Interviewer: A tyrosine on the target sits right against the tail of the binder. What are these two proteins?

Designer: The target is a NIPSNAP family protein from Chloroflexota, possibly one domain of it, and its partner is a 76-residue minibinder. Every structure and binding effect here is inferred by computation, not observed.

Interviewer: The target sequence is: MFFELRVYPLKPGKSQEFARYMDEEIIPYQLSKGMTVLASFLNDAEDTYVWIRRFADEAEKEALYDAVYNNDYWQNEVSPKLPHLMDRAGIEVTILKATPRSFMQ

The binder, which receives all the changes, starts as: SDKIEKMMLGGDQIILNDSARGMRVFAPEKARDELRNLIAKLSREELRKIFKELAPNASDEEIDEMIDIAKSVLLP

Predicted structure:
Amino acid sequence: MFFELRVYPLKPGKSQEFARYMDEEIIPYQLSKGMTVLASFLNDAEDTYVWIRRFADEAEKEALYDAVYNNDYWQNEVSPKLPHLMDRAGIEVTILKATPRSFMQ
Amino acid sequence: SDKIEKMMLGGDQIILNDSARGMRVFAPEKARDELRNLIAKLSREELRKIFKELAPNASDEEIDEMIDIAKSVLLP
């Protein structure tokens, strides 16, 4: 069991639009493919989006990445919209393991 | 700790970094877009062959680590 902490710089003035797109389209879509999404946040300055996904192991991550990203919907409809809302060059991803007191397990 | 992996794609350098603060990719936008298309469409076995050509001095373990960083960062 491990987690991805994903940190996305946002284009100026795009925070509310990006968060709405995540809440209404991207997260429901990824959940429909079996992805576990545990958190979705903006920082206080609203220039950074932060979210957390969970995977049982590397094999599950590989299968879910294929299901989510290797299709026409993601490649033709979702991916082209992202450069207008966020800075893809600035994406940071940290792999985390839960400690016993974490609410996320 | 910090890991820096390098490859050449179409004459451009791509740096795949795994630092204490997270995974990042540094490359010109065109090279990032080309790599994103490859990792979105190809199997891990196909990617291993391509990455070995792009980073001929990398070990098999380093190649798999580069694929993992690229997938994590370039597939948002």

We call the best design so far the reference. Do alanine 40 to serine and leucine 75 to isoleucine bring stronger binding than the start?

Designer: No, predicted binding weakens sharply. Leu75, in the third helix, rests against target Tyr65 and Tyr69, the tyrosine you noticed, and its backbone hydrogen-bonds to target Arg6 and Tyr69. Ala40, in the first helix, only grazes the target. The mutant cannot be placed reliably; isoleucine's branching near the backbone may fit poorly, but neither change is tested alone.

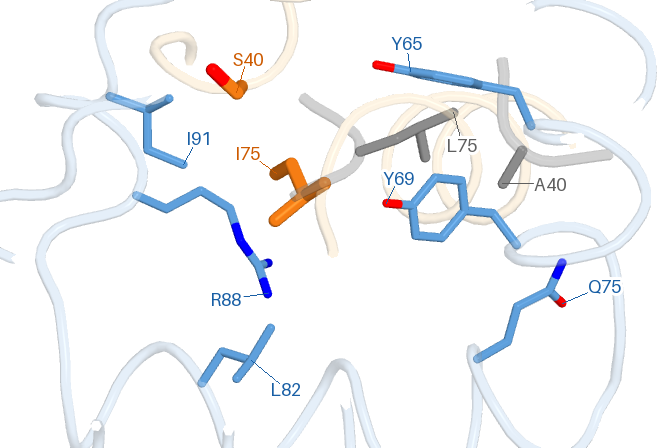
Leucine 75 to isoleucine and alanine 40 to serine near target Tyr65, Tyr69 and Gln75, with old side chains gray, new ones orange and target residues blue. Here and below, any dashes link polar atoms that lie close in one sampled model; the text goes by what most predictions agree on, which may be fewer bonds.

Interviewer: Is arginine 24 to histidine with serine 72 to glutamate beneficial, detrimental or neutral?

Designer: Detrimental, by prediction, and the binder's position becomes uncertain. Arg24, on the third strand, forms a salt bridge with target Glu92 in the reference, while Ser72 hydrogen-bonds to target Lys61 and, through its backbone, Arg6. Mostly uncharged histidine would replace that bridge poorly, and glutamate may crowd the serine's site.

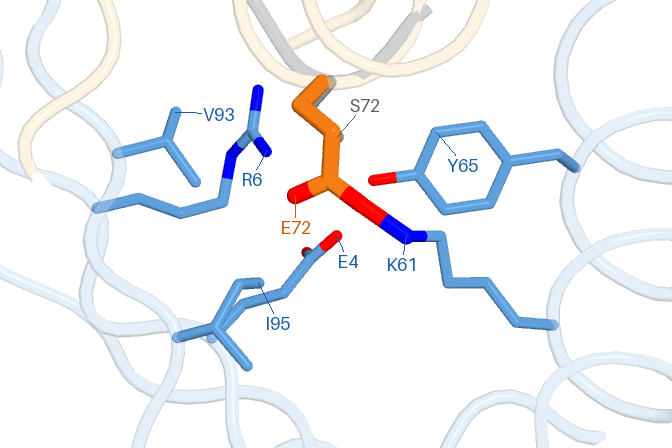
Serine 72 to glutamate near target Glu4, Arg6 and Lys61.

Interviewer: Do lysine 71 to glutamine and leucine 75 to tyrosine leave affinity intact?

Designer: No, predicted affinity drops steeply, with no dependable arrangement of the complex. Lys71 pairs with target Glu62 and lies against target Tyr65. Glutamine gives up that charge, and tyrosine may be too bulky for the leucine's place.

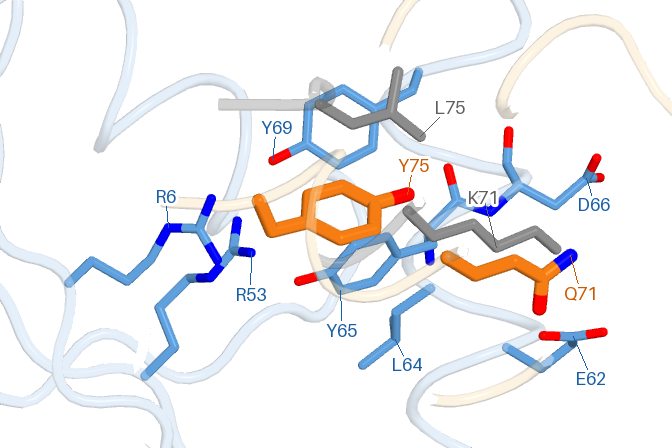
Leucine 75 to tyrosine and lysine 71 to glutamine, overlaid on the reference pose, near target Glu62, Tyr65 and Tyr69.

Interviewer: Do isoleucine 4 to threonine and proline 76 to leucine strengthen binding?

Designer: Yes, stronger binding is predicted, and this mutant becomes the reference. Position 4 has no lasting target contact. The terminal Pro76 touches target Tyr8, Leu82 and Ile91; leucine trades Ile91 for Trp74, and its backbone hydrogen bond moves from target Tyr69 to Arg88. Elsewhere, binder Arg21 gains contact with target Ile95, while binder Asp33 loses its bridge to target Arg88. Leucine plausibly fills this hydrophobic pocket better, though the changes come together.

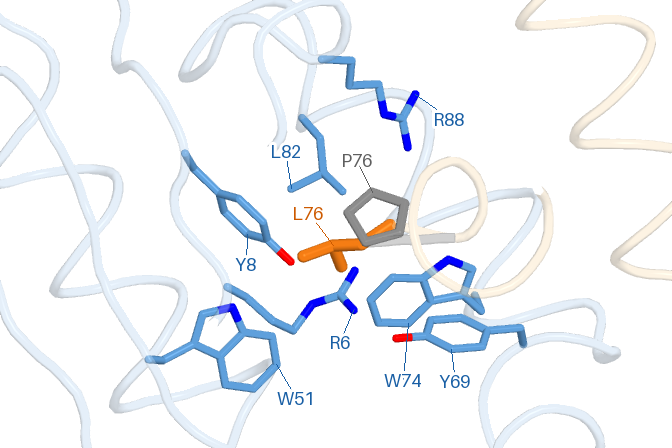
Proline 76 to leucine among target Tyr8, Trp74, Leu82 and Arg88.

Interviewer: Which label fits lysine 71 to aspartate with serine 72 to aspartate?

Designer: Strongly detrimental in the prediction, which finds no trustworthy placement. Aspartate at 71 would face target Glu62 with a like charge where lysine offers a salt bridge, and a neighboring acid may disturb the serine's hydrogen bonds.

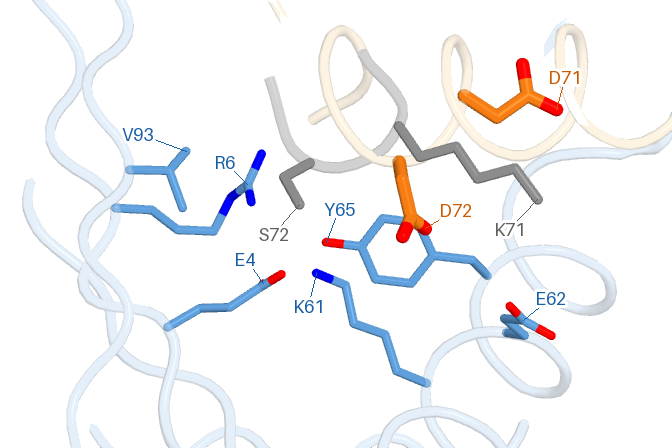
Serine 72 and lysine 71, each changed to aspartate, near target Arg6, Lys61 and Glu62.

Interviewer: Does affinity survive valine 25 to phenylalanine and arginine 36 to glutamine?

Designer: No, computed affinity falls a long way. Either residue at strand position 25 only brushes target Ala89. Arg36, in the first helix, leans on target Arg88 despite their like charges, whereas glutamine hydrogen-bonds to target Ser79 and Arg88. That looks attractive, so the local contacts don't explain the loss, although binder Arg32 and Val73 lose packing against target Ala89 and Val93, respectively.

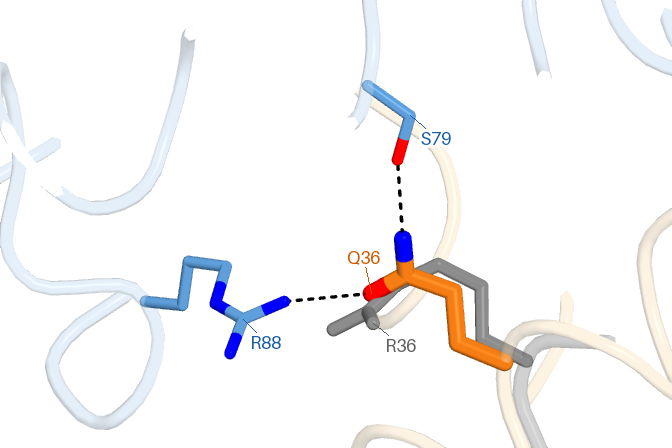
Arginine 36 to glutamine beside target Ser79 and Arg88.

Interviewer: Do arginine 32 to phenylalanine and alanine 40 to isoleucine give tighter binding?

Designer: No, modelled binding is much weaker. Phe32 keeps the contact with target Ala89 and adds Arg88, and Ile40 settles against target Gln75. But binder Lys41 leaves that glutamine, and binder Lys71 leaves target Tyr65. Added bulk on the first helix may unsettle packing elsewhere.

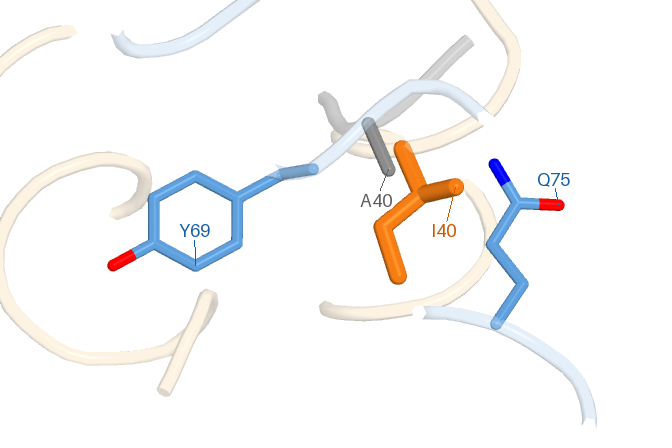
Alanine 40 to isoleucine near target Tyr69 and Gln75.

Interviewer: How would you label aspartate 2 to serine with asparagine 17 to serine?

Designer: Beneficial, as predicted, and both carry forward. Position 2, in the opening loop, and position 17, on the second strand, make no stable target contact before or after. Binder Arg21 even loses its hold on target Ile95, so the interface offers no explanation.

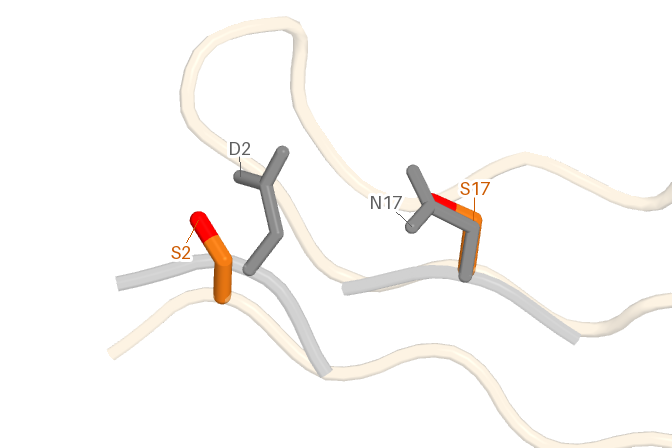
Aspartate 2 and asparagine 17, each changed to serine, with no target residue nearby.

Interviewer: Is affinity preserved with glycine 22 to asparagine and arginine 44 to asparagine?

Designer: No, expected affinity drops heavily, and the complex has no reliable geometry. Arg44, in the second helix, bridges to target Glu62, which needs a positive partner. Gly22 skims target Val93 and Thr94 from a loop that may depend on glycine's flexibility. Either change could be responsible.

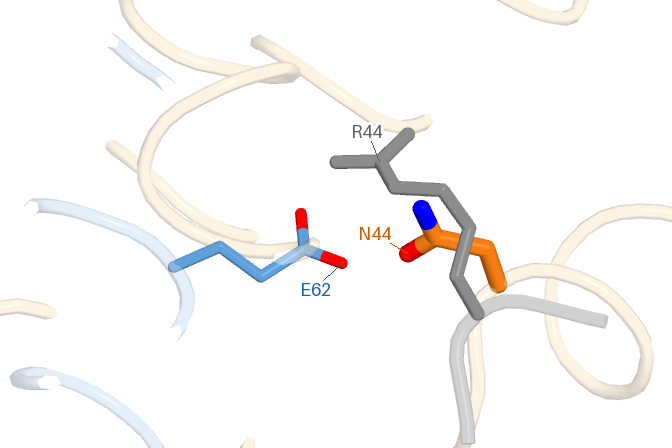
Arginine 44 to asparagine, overlaid on the reference pose, beside target Glu62.

Interviewer: Do glutamate 5 to phenylalanine and aspartate 18 to asparagine improve on the reference?

Designer: Yes, predicted binding strengthens, making this the new reference. Both changes remove negative charge from the binder's strands, but neither position steadily engages the target in either form. The contacts leave the gain unexplained.

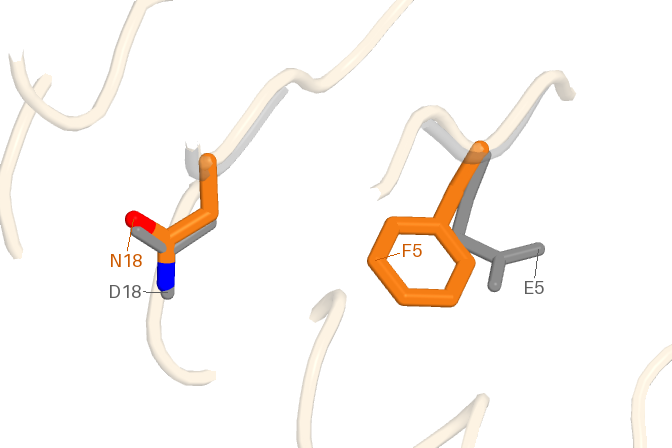
Glutamate 5 to phenylalanine and aspartate 18 to asparagine, with no target residue in range.

Interviewer: Choose a label for serine 72 to alanine with leucine 76 to lysine.

Designer: Detrimental, according to the model. Ala72 keeps the backbone bond to target Arg6 and touches target Val93, but loses the hydrogen bond to target Lys61. Lys76 abandons target Tyr8 and Trp74, lying against Leu82 and Ile91. Both the missing hydroxyl and a charge at a hydrophobic pocket could be costly.

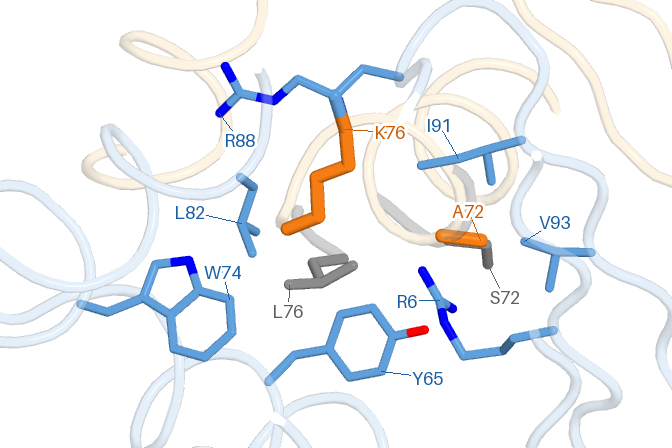
Leucine 76 to lysine and serine 72 to alanine near target Arg6, Trp74, Leu82 and Val93.

Interviewer: Do proline 28 to serine, lysine 30 to glutamate and glutamate 34 to lysine leave affinity intact?

Designer: Yes, predicted affinity is about the same, and the reference stays. These positions, in the first helix and the loop before it, remain off the interface. Binder Leu76 gains a backbone bond to target Arg88, while binder Lys41 slips off target Gln75.

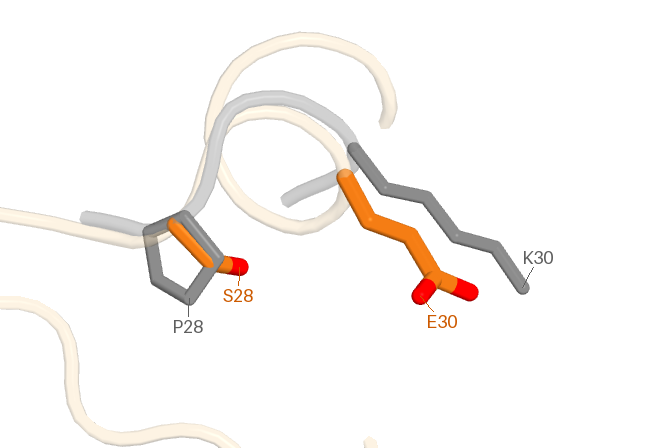
Proline 28 to serine and lysine 30 to glutamate, with no target residue close by.

Interviewer: Do methionine 23 to glutamate and leucine 76 to methionine produce stronger binding?

Designer: No, computed binding roughly matches the reference, so neither is kept. Glu23 preserves the strand's backbone pairing with target Val93 but loses methionine's contact with target Ile95. Met76 retains leucine's packing and extends it to target Met22, Ile26, Trp51 and Tyr69. A gain in the pocket may offset a loss on the strand, or both may matter little.

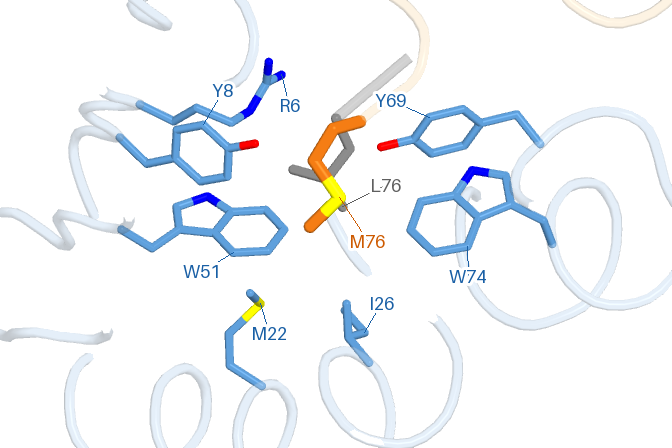
Leucine 76 to methionine among target Tyr8, Met22, Ile26, Trp51 and Trp74.

Interviewer: Is alanine 40 to asparagine with valine 73 to methionine beneficial, detrimental or neutral?

Designer: Detrimental, by a large predicted margin. Asn40 reaches target Gln75, and Met73 adds target Val93 to valine's contact with Ile91. Meanwhile binder Lys41 loses target Gln75, and binder Leu75 loses target Tyr65. The larger side chains may displace useful neighbors.

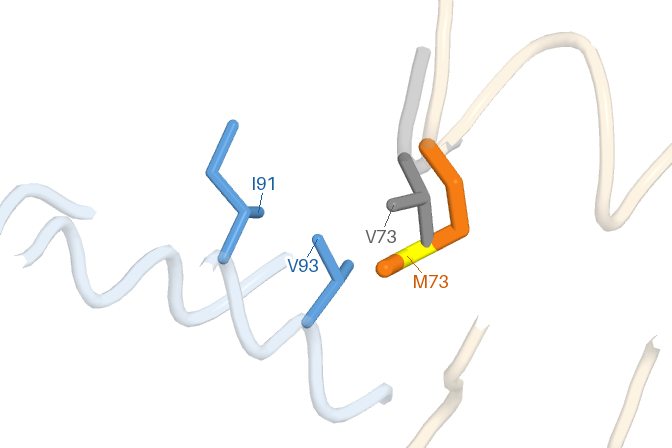
Valine 73 to methionine beside target Ile91 and Val93.

Interviewer: Is affinity unchanged by proline 28 to serine, glutamate 34 to lysine and isoleucine 39 to valine?

Designer: No, predicted affinity actually increases, and all three enter the reference. None holds a target contact before or after, so the cause is unclear. The first two also appear in an earlier neutral mutant, which points to either the smaller Val39 in the first helix or the retention of binder Lys30.

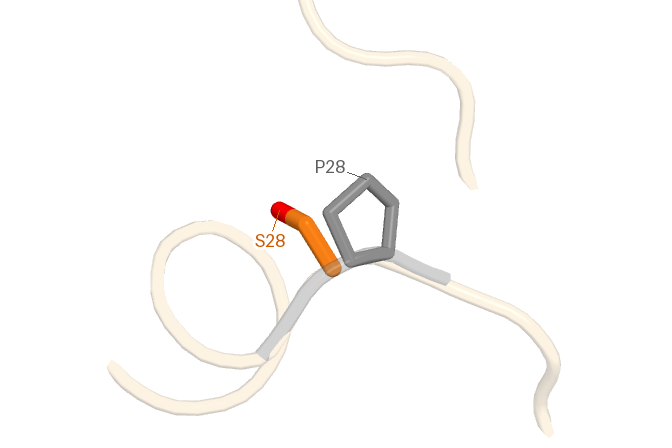
Proline 28 to serine, with no target residue near enough to show.

Interviewer: Do arginine 44 to lysine and leucine 75 to valine make binding stronger?

Designer: No, modelled binding weakens. Lys44 stays positive but hardly reaches target Glu62, so the salt bridge goes. Val75 still meets target Tyr65 and Tyr69, yet binder Lys71 loses target Tyr65, and binder Leu76 loses the packing it now has against target Trp51 and Tyr69. Reach may matter at both changed positions.

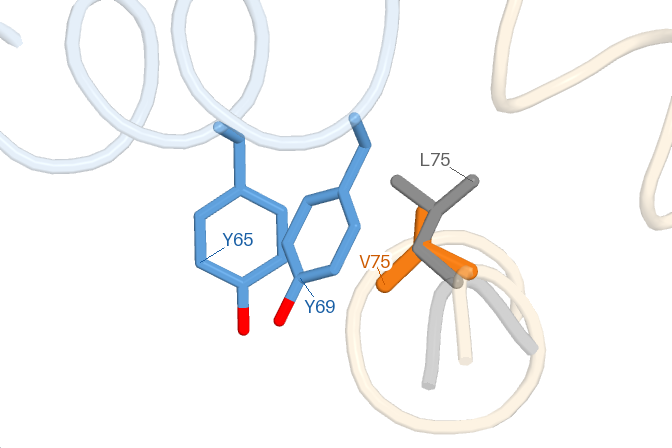
Leucine 75 to valine against target Tyr65 and Tyr69.

Interviewer: What label goes to leucine 75 to tyrosine with leucine 76 to methionine?

Designer: Detrimental, and the predicted loss is large. Both positions keep their packing partners, and Met76 adds a backbone bond to target Arg88, so the contacts don't account for it. I suspect Tyr75, which appears in another heavy loss, whereas Met76 appears in a neutral mutant. Neither is isolated, though.

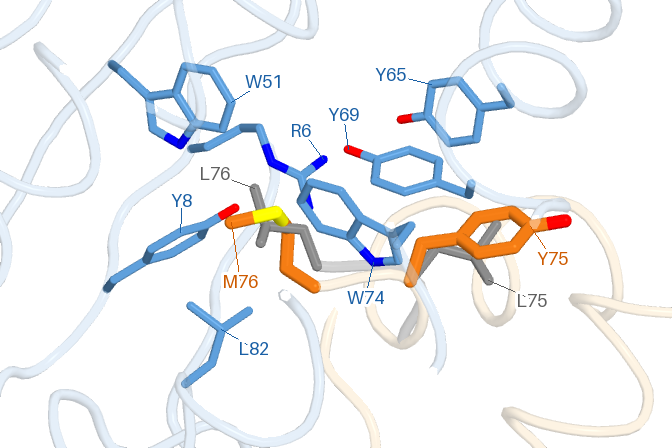
Leucine 76 to methionine and leucine 75 to tyrosine among target Tyr8, Tyr65, Tyr69 and Trp74.

Interviewer: Does affinity hold with glycine 22 to tyrosine and methionine 23 to aspartate?

Designer: No, computed affinity drops sharply. Tyr22 finds target Glu92. Asp23 keeps the backbone bond to target Val93 but loses methionine's packing against Val93 and Ile95, and binder Ser72 lets go of target Lys61. A short acid probably covers that hydrophobic patch poorly, and replacing glycine may strain the loop.

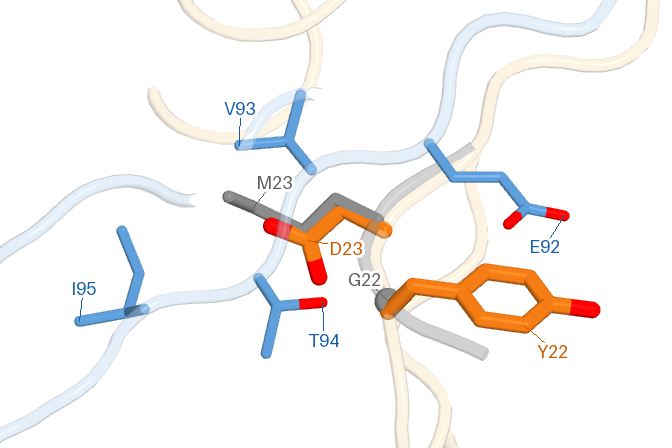
Methionine 23 to aspartate and glycine 22 to tyrosine along target Glu92, Val93, Thr94 and Ile95.

Interviewer: Which design comes out best overall?

Designer: The mutant that introduces Ser28, Lys34 and Val39, and inherits Ser2, Thr4, Phe5, Ser17, Asn18 and Leu76. It is predicted to bind far better than the start, with a confidently modelled interface. Its sequence is: SSKTFKMMLGGDQIILSNSARGMRVFASEKARDKLRNLVAKLSREELRKIFKELAPNASDEEIDEMIDIAKSVLLL

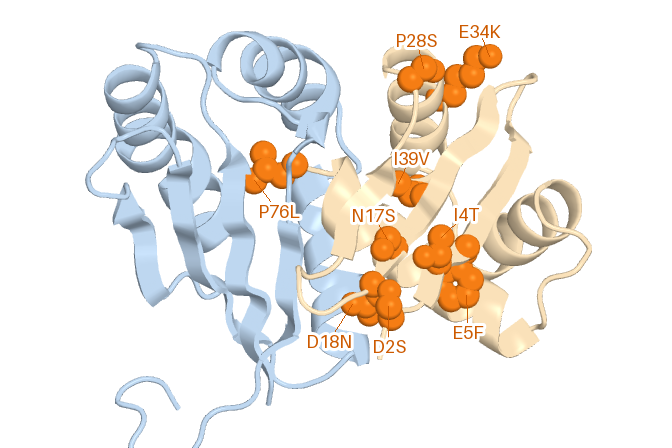
The whole final complex, with the target pale blue, the binder pale orange and side chains that differ from the start as orange spheres.

Interviewer: So what does this target want from a binder?

Designer: The predictions favor a hydrophobic tail: leucine at 75 against target Tyr65 and Tyr69, compact valine at 73 against target Ile91, and leucine, or perhaps methionine, at 76 in the pocket of target Tyr8, Trp51, Tyr69, Trp74 and Leu82. They also favor methionine at 23, pairing backbones with target Val93 and covering Ile95. Around these, binder Arg44 and Lys71 supply positive charge to target Glu62, binder Arg21 and Arg24 do so for target Glu92, and the small binder Ser72 hydrogen-bonds to target Lys61.

They disfavor mutants with acids at 71 or 72, lysine at 76, isoleucine, valine or tyrosine at 75, or larger residues at 22 and 40, though each lesson rests on combined changes. Extra contacts alone do not ensure better predicted binding, and positions away from the interface deserve attention, since most of the retained changes lie there.